Client: The target is SoxR, a redox-sensitive transcriptional activator from Xanthomonas, possibly just one domain: MQRELSVGEVAKRSGVAVSALHFYERKGLISSLRTAGNQRRYARDVLRRIAVIRVAQRLGVPLQQVLDAFSVLPDQRTPTRAEWARMSARWRSE

The starting antibody Fv, numbered sequentially along each chain, is: VH: QVQLKQSGPGLVQPSQSLSITCTVSGFSRTDKYTHWVRQSPGKGLEWLGVISGGGTTGYNTPFTSRLSINKDNSKSQVFFKMNSLQSNDTAIYYCARPRYGSPHLLAYWGQGTLVTVSA VL: DILLTQSPVILSVSPGERVSFSCRASQSVDILLHWYQQRTNGSPRLLIKYMHILSSGIPSRFSGSGSGTDFTLSINSVESEDIADYYCQQGGGTPLTFGAGTKLELK

The predicted pose of the binder on its target:
């Protein structure tokens, strides 16, 4: 079982500032578990989600559309590489 | 599909411990948060705590001294234990799981375990 | 803790009527406000996520709106199966907190 990541570890691995992570969280694009010390902890899956968000931002996709797209993904399992790729491709064609 | 089945005793004597097991089926991932929430006439729905797929826990402050959440991933089971129960702990206790990627959204709920703490 | 205040306590309606449920947060939770339905003897059921997005399988007569601290759940034409308690829940802070609920009943 992989350990959850701190906000600093996510920032370093994803290449986005901590402030951007907090903004994404307020917009429901990523989520964390807070510990007793009020420190945010993220599942490692968050790194792929951030990568997709960054693609969407580079293409000028409104973040509300990104949230809507995430909300239709399978909720019982991790999305497949193909599912993530189709989402990104749709945005590139727009 | 996804099912959360709860077991555990319904009648508890004062000062005793409560143990509830939540067995999860229909999920294909091991990195899943499991939350515990209780519902009582006096306080309504009250979040108690959470355990991540990796075993990290977070507890609501009033319960930190007497609540322990553990898990066994090989059996898809999550264990809730609360010590020193009193009459105001009488409630329906639920386990709940979020949707993937959204640990704050309680999409799947167990059937609930009514726990009555005798006077 | 972020306090969620729901109003009214009880809504009494006839089938086919439009109803709205109010939830107010003690501080901003941005869009991190979710709605649950609980029928008698049932477990809570997720209805609306992130203020306005319907959960899977929820009929389109349900909708949500709001901003920051003031949130509304609406049913545009109440059906008998909608008789239940409705709760808001915030995900903007820890601990997670719920409103006290609004009961929907038939006249």
């Amino acid at each position: 079982m992989q350990r959850e990541l701190s906000v600093g570890e996510v920032a370093k691995r994803s290449g986005v500032a901590v402030s951007a992570l907090h903004f994404y969280e307020r917009k429901g694009l990523i989520s964390s578990l807070r510990t007793a010390g009020n420190q945010r902890r993220y599942a490692r899956d968050v790194l792929r989600r951030i990568a997709v968000i960054r693609v969407a931002q580079r293409l000028g996709v409104p973040l509300q559309q990104v949230l809507d797209a995430f909300s239709v993904l399978p909720d019982q399992r991790t999305p497949t590489r193909a599912e993530w790729a189709r989402m990104s491709a749709r945005w590139r064609s727009e | 599909q996804v099912q959360l089945k709860q077991s555990g005793p319904g009648l508890v004597q004062p000062s005793q411990s409560l143990s509830i097991t939540c067995t999860v089926s229909g999920f294909s991932r091991t990195d899943k948060y499991t939350h515990w929430v209780r519902q009582s006439p006096g306080k309504g729905l009250e979040w108690l705590g959470v355990i991540s797929g990796g075993g990290t826990t977070g507890y609501n402050t009033p319960f930190t001294s007497r609540l322990s959440i553990n898990k066994d991933n090989s059996k898809s089971q999550v264990f809730f234990k609360m010590n020193s129960l009193q009459s105001n702990d009488t409630a329906i206790y639920y386990c709940a799981r979020p949707r993937y990627g959204s640990p704050h959204l309680l999409a799947y709920w167990g059937q609930g375990t009514l726990v009555t703490v005798s006077a | 803790d972020i306090l969620l205040t729901q109003s009214p306590v009880i809504l009494s309606v006839s089938p086919g009527e439009r109803v709205s449920f109010s939830c107010r947060a003690s501080q901003s939770v941005d869009i991190l406000l979710h709605w649950y339905q609980q029928r008698t003897n049932g477990s809570p059921r997720l209805l609306i996520k992130y203020m306005h997005i319907l959960s899977s399988g929820i009929p389109s007569r349900f909708s949500g709106s709001g901003s920051g601290t003031d949130f509304t759940l609406s049913i545009n034409s109440v059906e008998s199966e909608d008789i239940a308690d409705y709760y808001c829940q915030q995900g903007g802070g820890t601990p997670l907190t719920f409103g006290a609920g609004t009961k929907l009943e038939l006249k």

Consultant: All structures and changes in binding here are predictions, not measurements.

Client: With that Fv as the template, what does heavy-chain G54W/Y100V do?

Consultant: It is expected to leave affinity about unchanged. Trp54 trades glycine's backbone hydrogen bond to target Glu4 for one to Gln2 and packs along the target's N-terminus. Val100 keeps its backbone bond to target Asp75 but loses tyrosine's contacts with Asp45, Thr78 and Pro79. Gain and loss may cancel.

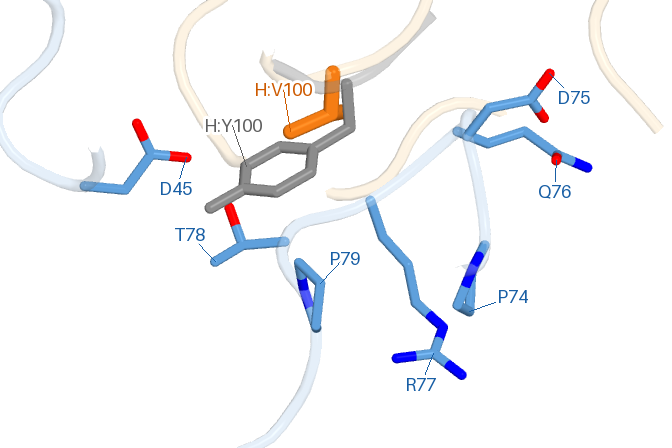
Heavy-chain Y100V near target Asp45 and Pro74 to Pro79, with the old side chain gray, the new orange and target residues blue. Here and below, any dashes link polar atoms that lie close in one sampled model; the text follows the consensus of the predictions, so the two can differ.

Client: And heavy-chain T30H?

Consultant: No real change in affinity is expected. Thr30 has no stable target contact, and histidine only grazes target Gln2 and Thr78.

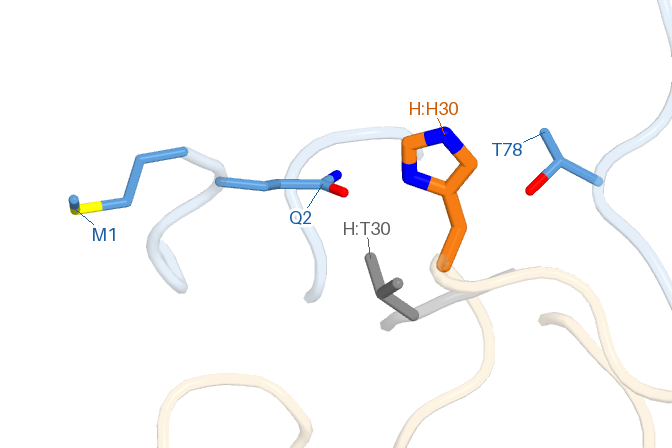
Heavy-chain T30H beside target Met1, Gln2 and Thr78.

Client: What about heavy-chain Y33H with light-chain I31F?

Consultant: This candidate is expected to reduce affinity sharply. In the template, Tyr33 rests against target Leu33 and Ile31 against target Lys27. The candidate has no reliably modelled complex, so I cannot trace the loss to either replacement.

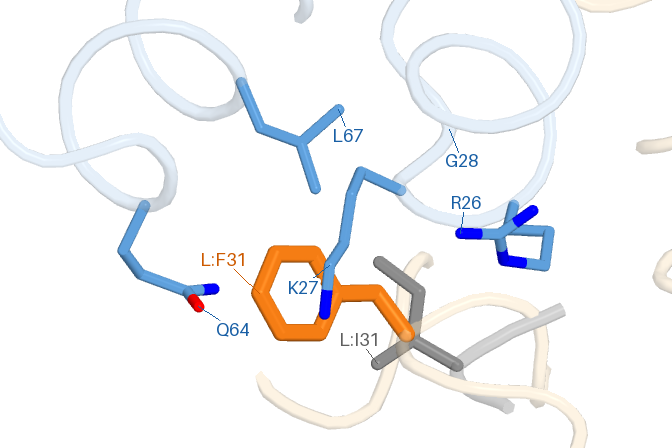
Light-chain I31F near target Arg26, Lys27 and Gly28.

Client: Heavy-chain Y33N alone?

Consultant: Affinity is expected to hold steady. Asparagine hardly reaches target Leu33, but heavy-chain Thr56 now packs there, perhaps compensating. The ring seems dispensable, which casts suspicion on I31F in the previous pair without proving it responsible.

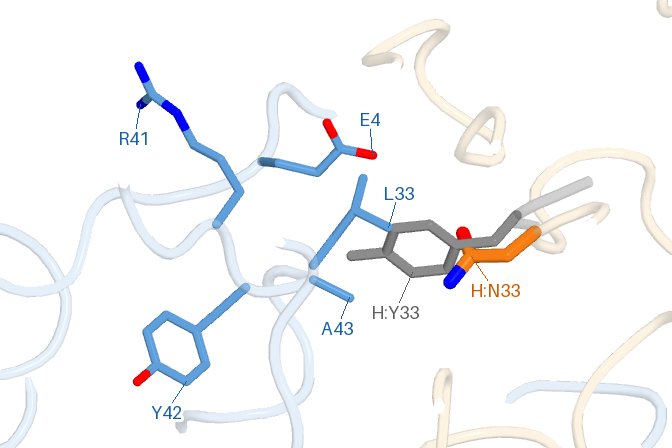
Heavy-chain Y33N near target Glu4, Leu33 and Arg41.

Client: How does light-chain Y50E fare?

Consultant: It is expected to reduce affinity greatly. Tyr50, in CDR-L2, lies against target Gly28 and Leu67. No dependable pose emerges with glutamate, but a charged carboxylate is plausibly a poor substitute for a ring on this nonpolar patch.

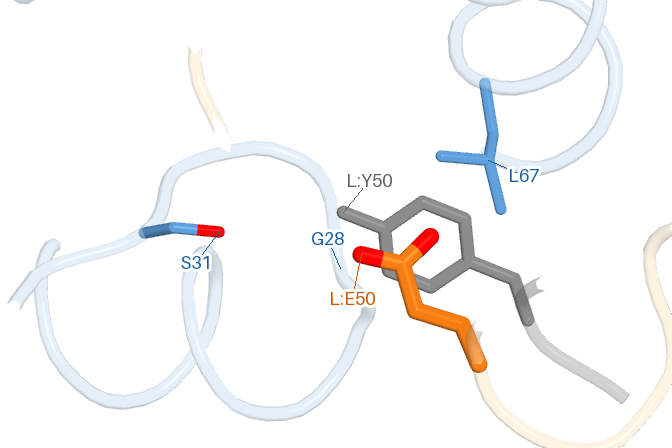
Light-chain Y50E near target Gly28, Ser31 and Leu67.

Client: And heavy-chain G55R?

Consultant: The expected affinity stays much the same. Neither glycine nor arginine makes lasting contact with the target from this CDR-H2 position, so the starting Fv remains the template.

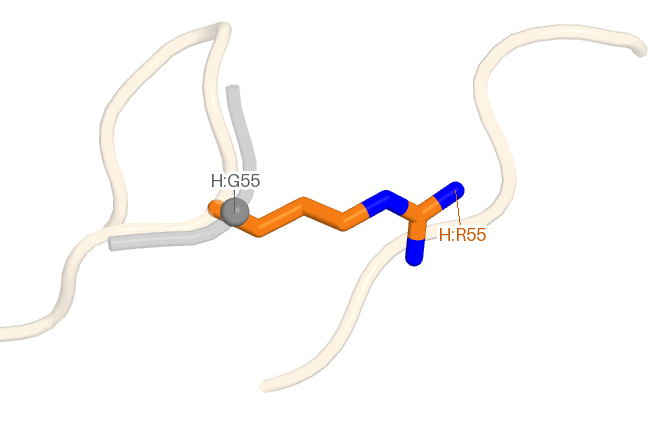
Heavy-chain G55R, with no target residue near enough to draw.

Client: What about heavy-chain R29V with light-chain T94D?

Consultant: Together they are expected to enhance affinity, and this becomes the template. Asp94, in CDR-L3, keeps threonine's packing on target Arg34 and adds salt bridges to Arg34 and Arg40. Neither Arg29 nor Val29 holds a steady target contact in these models. The charge pairing is an attractive explanation, but neither replacement is isolated.

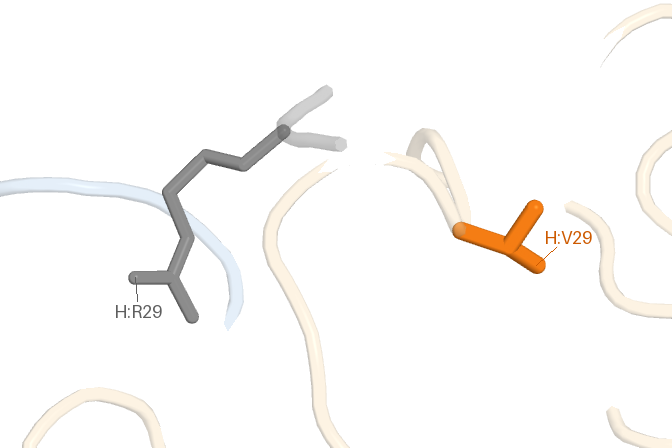
Heavy-chain R29V, with the old binder laid onto the new pose and no target residue near enough to draw.

Client: What does light-chain Y50L do?

Consultant: Leucine is expected to reduce affinity. It still touches target Gly28 but loses Leu67. Taken with glutamate, this suggests that the site needs tyrosine's reach and broad face, beyond simple hydrophobicity.

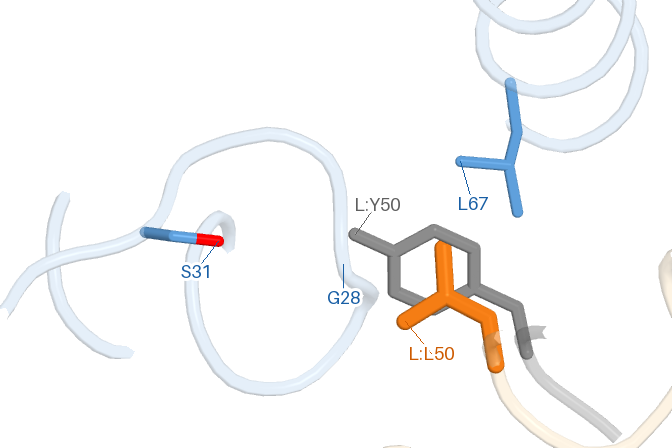
Light-chain Y50L near target Gly28, Ser31 and Leu67.

Client: And heavy-chain P103T?

Consultant: This replacement is expected to enhance affinity and joins the template. Pro103, in CDR-H3, packs on target Ser31, Ser32 and Leu33. Threonine gives up Leu33 but stays against both serines, hydrogen bonding through its backbone to Ser31 and through its side chain to the Ser32 backbone. Proline has neither an amide hydrogen nor a hydroxyl, so threonine probably suits this polar stretch better.

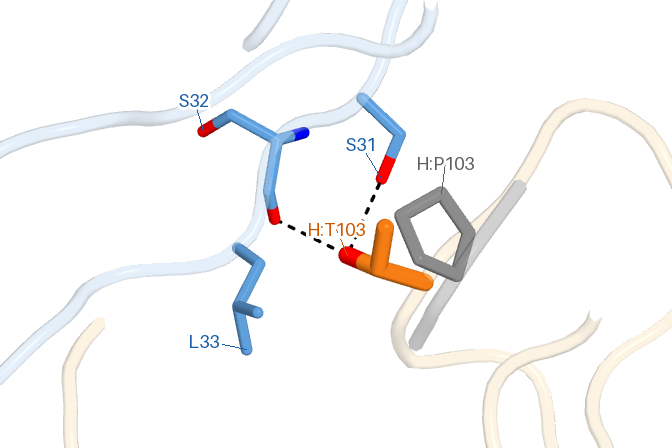
Heavy-chain P103T beside target Ser31, Ser32 and Leu33.

Client: Next door, heavy-chain S102Q?

Consultant: That is expected to reduce affinity. Serine only brushes target Ser31, and glutamine brushes Ser31 and Ser71. These faint contacts do not explain the loss.

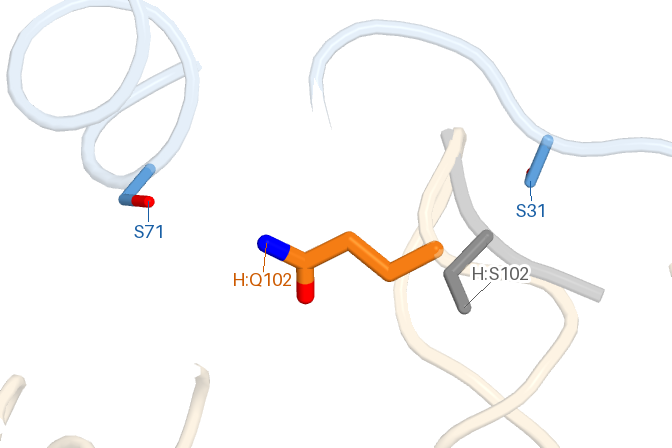
Heavy-chain S102Q near target Ser31 and Ser71.

Client: What about light-chain H52F?

Consultant: Little difference in affinity is expected. Histidine hydrogen bonds to target Gln64, while phenylalanine packs against it, apparently an even trade.

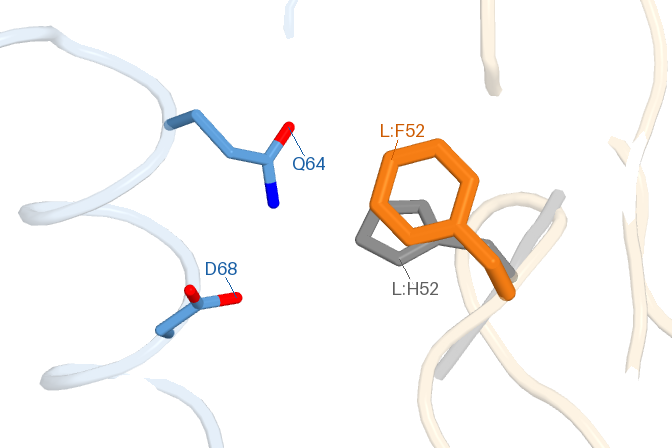
Light-chain H52F near target Gln64 and Asp68.

Client: And light-chain L32Y?

Consultant: Tyrosine is expected to reduce affinity severely. Leu32, in CDR-L1, packs against target Arg26. The larger ring may not fit, though without a trustworthy pose that remains a guess.

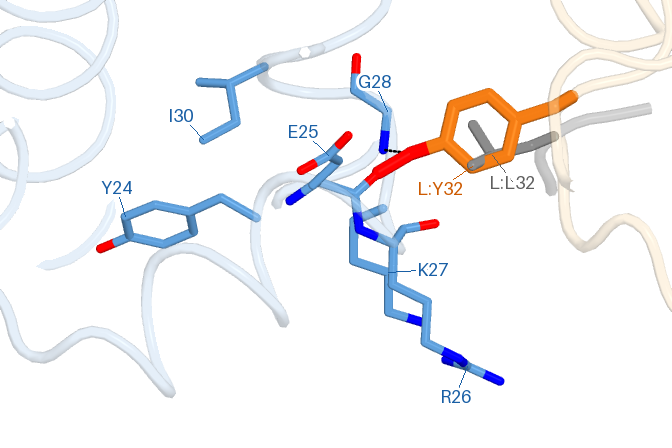
Light-chain L32Y near target Glu25, Arg26 and Lys27.

Client: How does heavy-chain R99P fare?

Consultant: It is expected to enhance affinity, so it is carried forward. Arg99 forms a salt bridge with target Asp75 and hydrogen bonds to the backbone of Ser71 and Leu73. Proline keeps only the packing on Asp75, so contacts do not account for the gain. Its ring may stiffen CDR-H3 in a favorable shape.

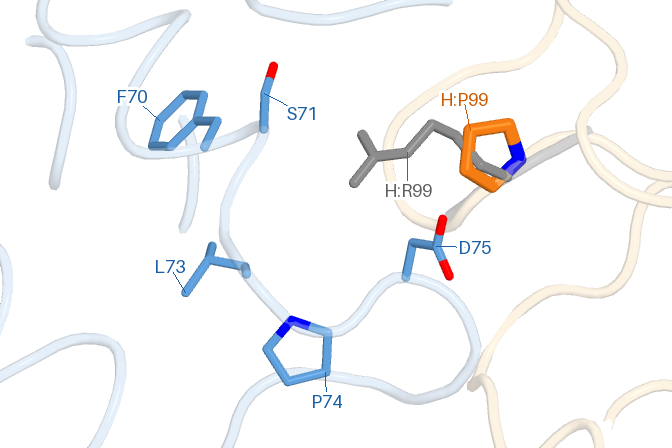
Heavy-chain R99P near target Ser71, Leu73 and Asp75.

Client: What happens with light-chain D94S?

Consultant: Affinity is expected to stay level. Serine still packs on target Arg34 but loses the salt bridge. That bridge looks unnecessary in this template, which weakens it as the explanation for the earlier paired gain.

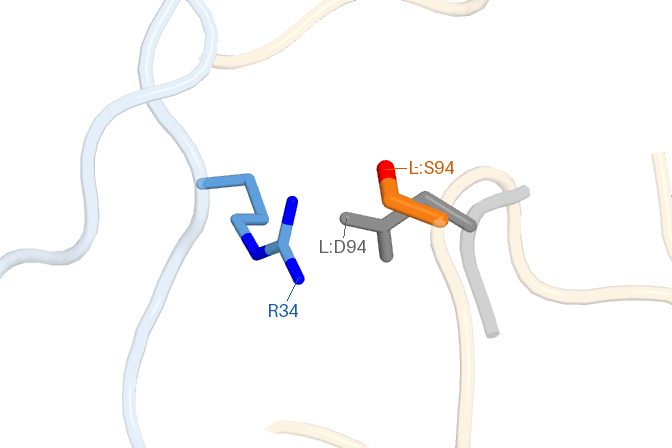
Light-chain D94S beside target Arg34.

Client: And heavy-chain T56V?

Consultant: Its expected effect on affinity is negligible. Valine keeps threonine's packing on target Leu33 but loses the Thr35 contact and the hydrogen bond to Glu4. The backbone of heavy-chain Gly54 bonds to Glu4 instead, possibly making up for it.

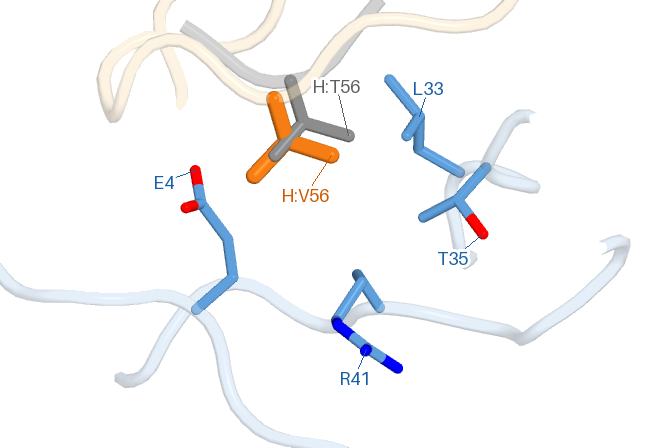
Heavy-chain T56V near target Glu4, Leu33 and Thr35.

Client: What about heavy-chain S102K?

Consultant: Lysine is expected to reduce affinity. Where serine just skims target Ser31, lysine hydrogen bonds to the Gly28 backbone but brings its positive charge near target Arg49. Repulsion may contribute, yet neutral glutamine is also unfavorable, so the position probably prefers a small side chain.

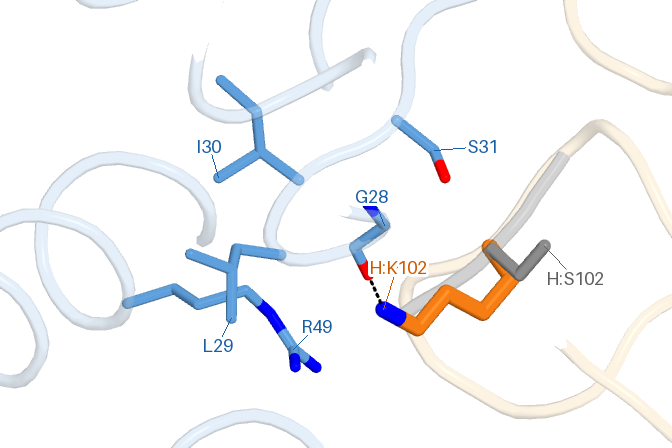
Heavy-chain S102K near target Gly28, Ser31 and Arg49.

Client: And light-chain D94F?

Consultant: No appreciable shift in affinity is expected. Phenylalanine gives up the salt bridge and packs on target Leu33 as well as Arg34. The position seems to accept acidic, small polar and aromatic residues alike.

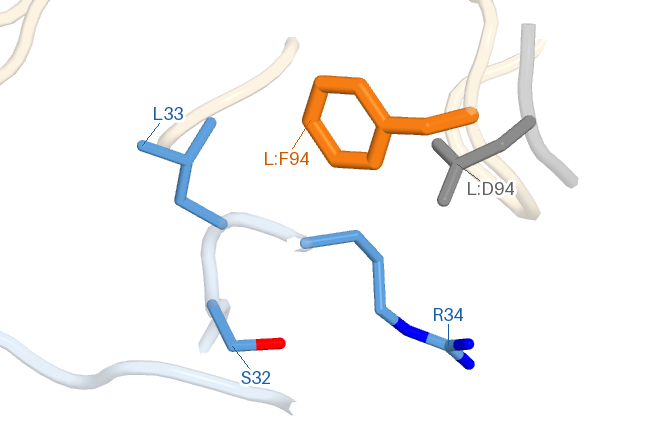
Light-chain D94F beside target Ser32, Leu33 and Arg34.

Client: What does light-chain D30E/S56K do?

Consultant: The pair is expected to leave affinity essentially where it is. Glu30 preserves aspartate's salt bridge to target Lys27 and its packing on Arg26, though not its packing on Lys27. Position 56 makes no steady contact as serine or lysine. The template stays.

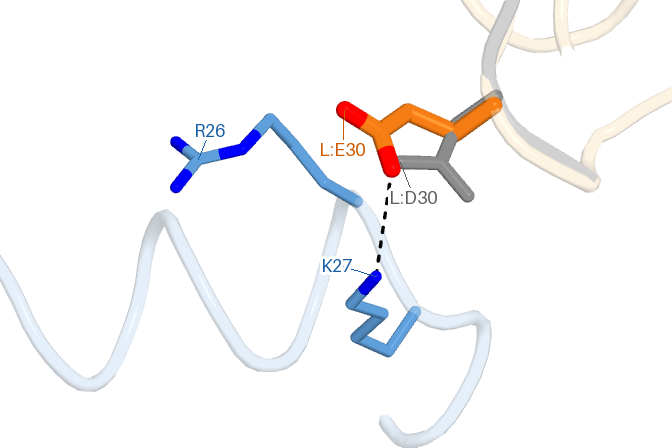
Light-chain D30E beside target Arg26 and Lys27.

Client: Which design comes out best overall?

Consultant: The template carrying heavy-chain R29V/R99P/P103T and light-chain T94D. It is expected to enhance affinity greatly over the start, and its interface is modelled with confidence. Its sequence is: VH: QVQLKQSGPGLVQPSQSLSITCTVSGFSVTDKYTHWVRQSPGKGLEWLGVISGGGTTGYNTPFTSRLSINKDNSKSQVFFKMNSLQSNDTAIYYCARPPYGSTHLLAYWGQGTLVTVSA VL: DILLTQSPVILSVSPGERVSFSCRASQSVDILLHWYQQRTNGSPRLLIKYMHILSSGIPSRFSGSGSGTDFTLSINSVESEDIADYYCQQGGGDPLTFGAGTKLELK

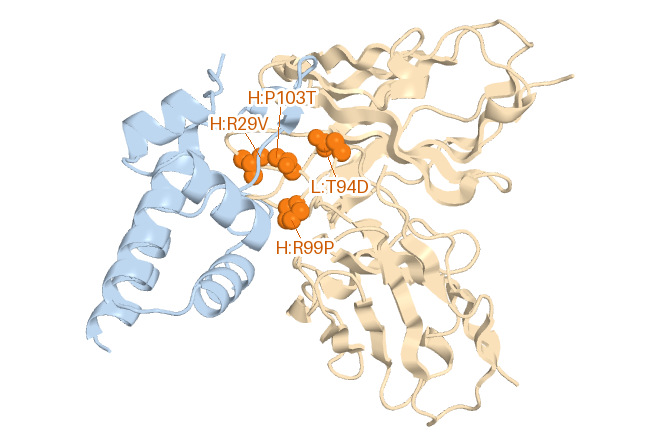
The whole final complex, with the target pale blue, the binder pale orange and side chains that differ from the start as orange spheres.

Client: So what does this target want from a binder?

Consultant: In the heavy chain, the predictions favor a CDR-H3 with proline at 99 against target Asp75, a small residue at 102, and threonine at 103 hydrogen bonding to target Ser31 and Ser32. Tyr100 spans target Asp45, Asp75, Thr78 and Pro79, although valine is tolerated alongside G54W. Val29 packs on target Gln76 and Arg77 in the final model, but its own contribution is unresolved.

In the light chain, they favor tyrosine at 50 across target Gly28 and Leu67, leucine at 32 against Arg26, and an acidic residue at 30 paired with Lys27, though only acidic residues appear there. Light-chain 52 and 94 and heavy-chain 56 look tolerant. The predictions disfavor glutamate or leucine at light-chain 50, tyrosine at light-chain 32, long side chains at heavy-chain 102, and heavy-chain Y33H combined with light-chain I31F.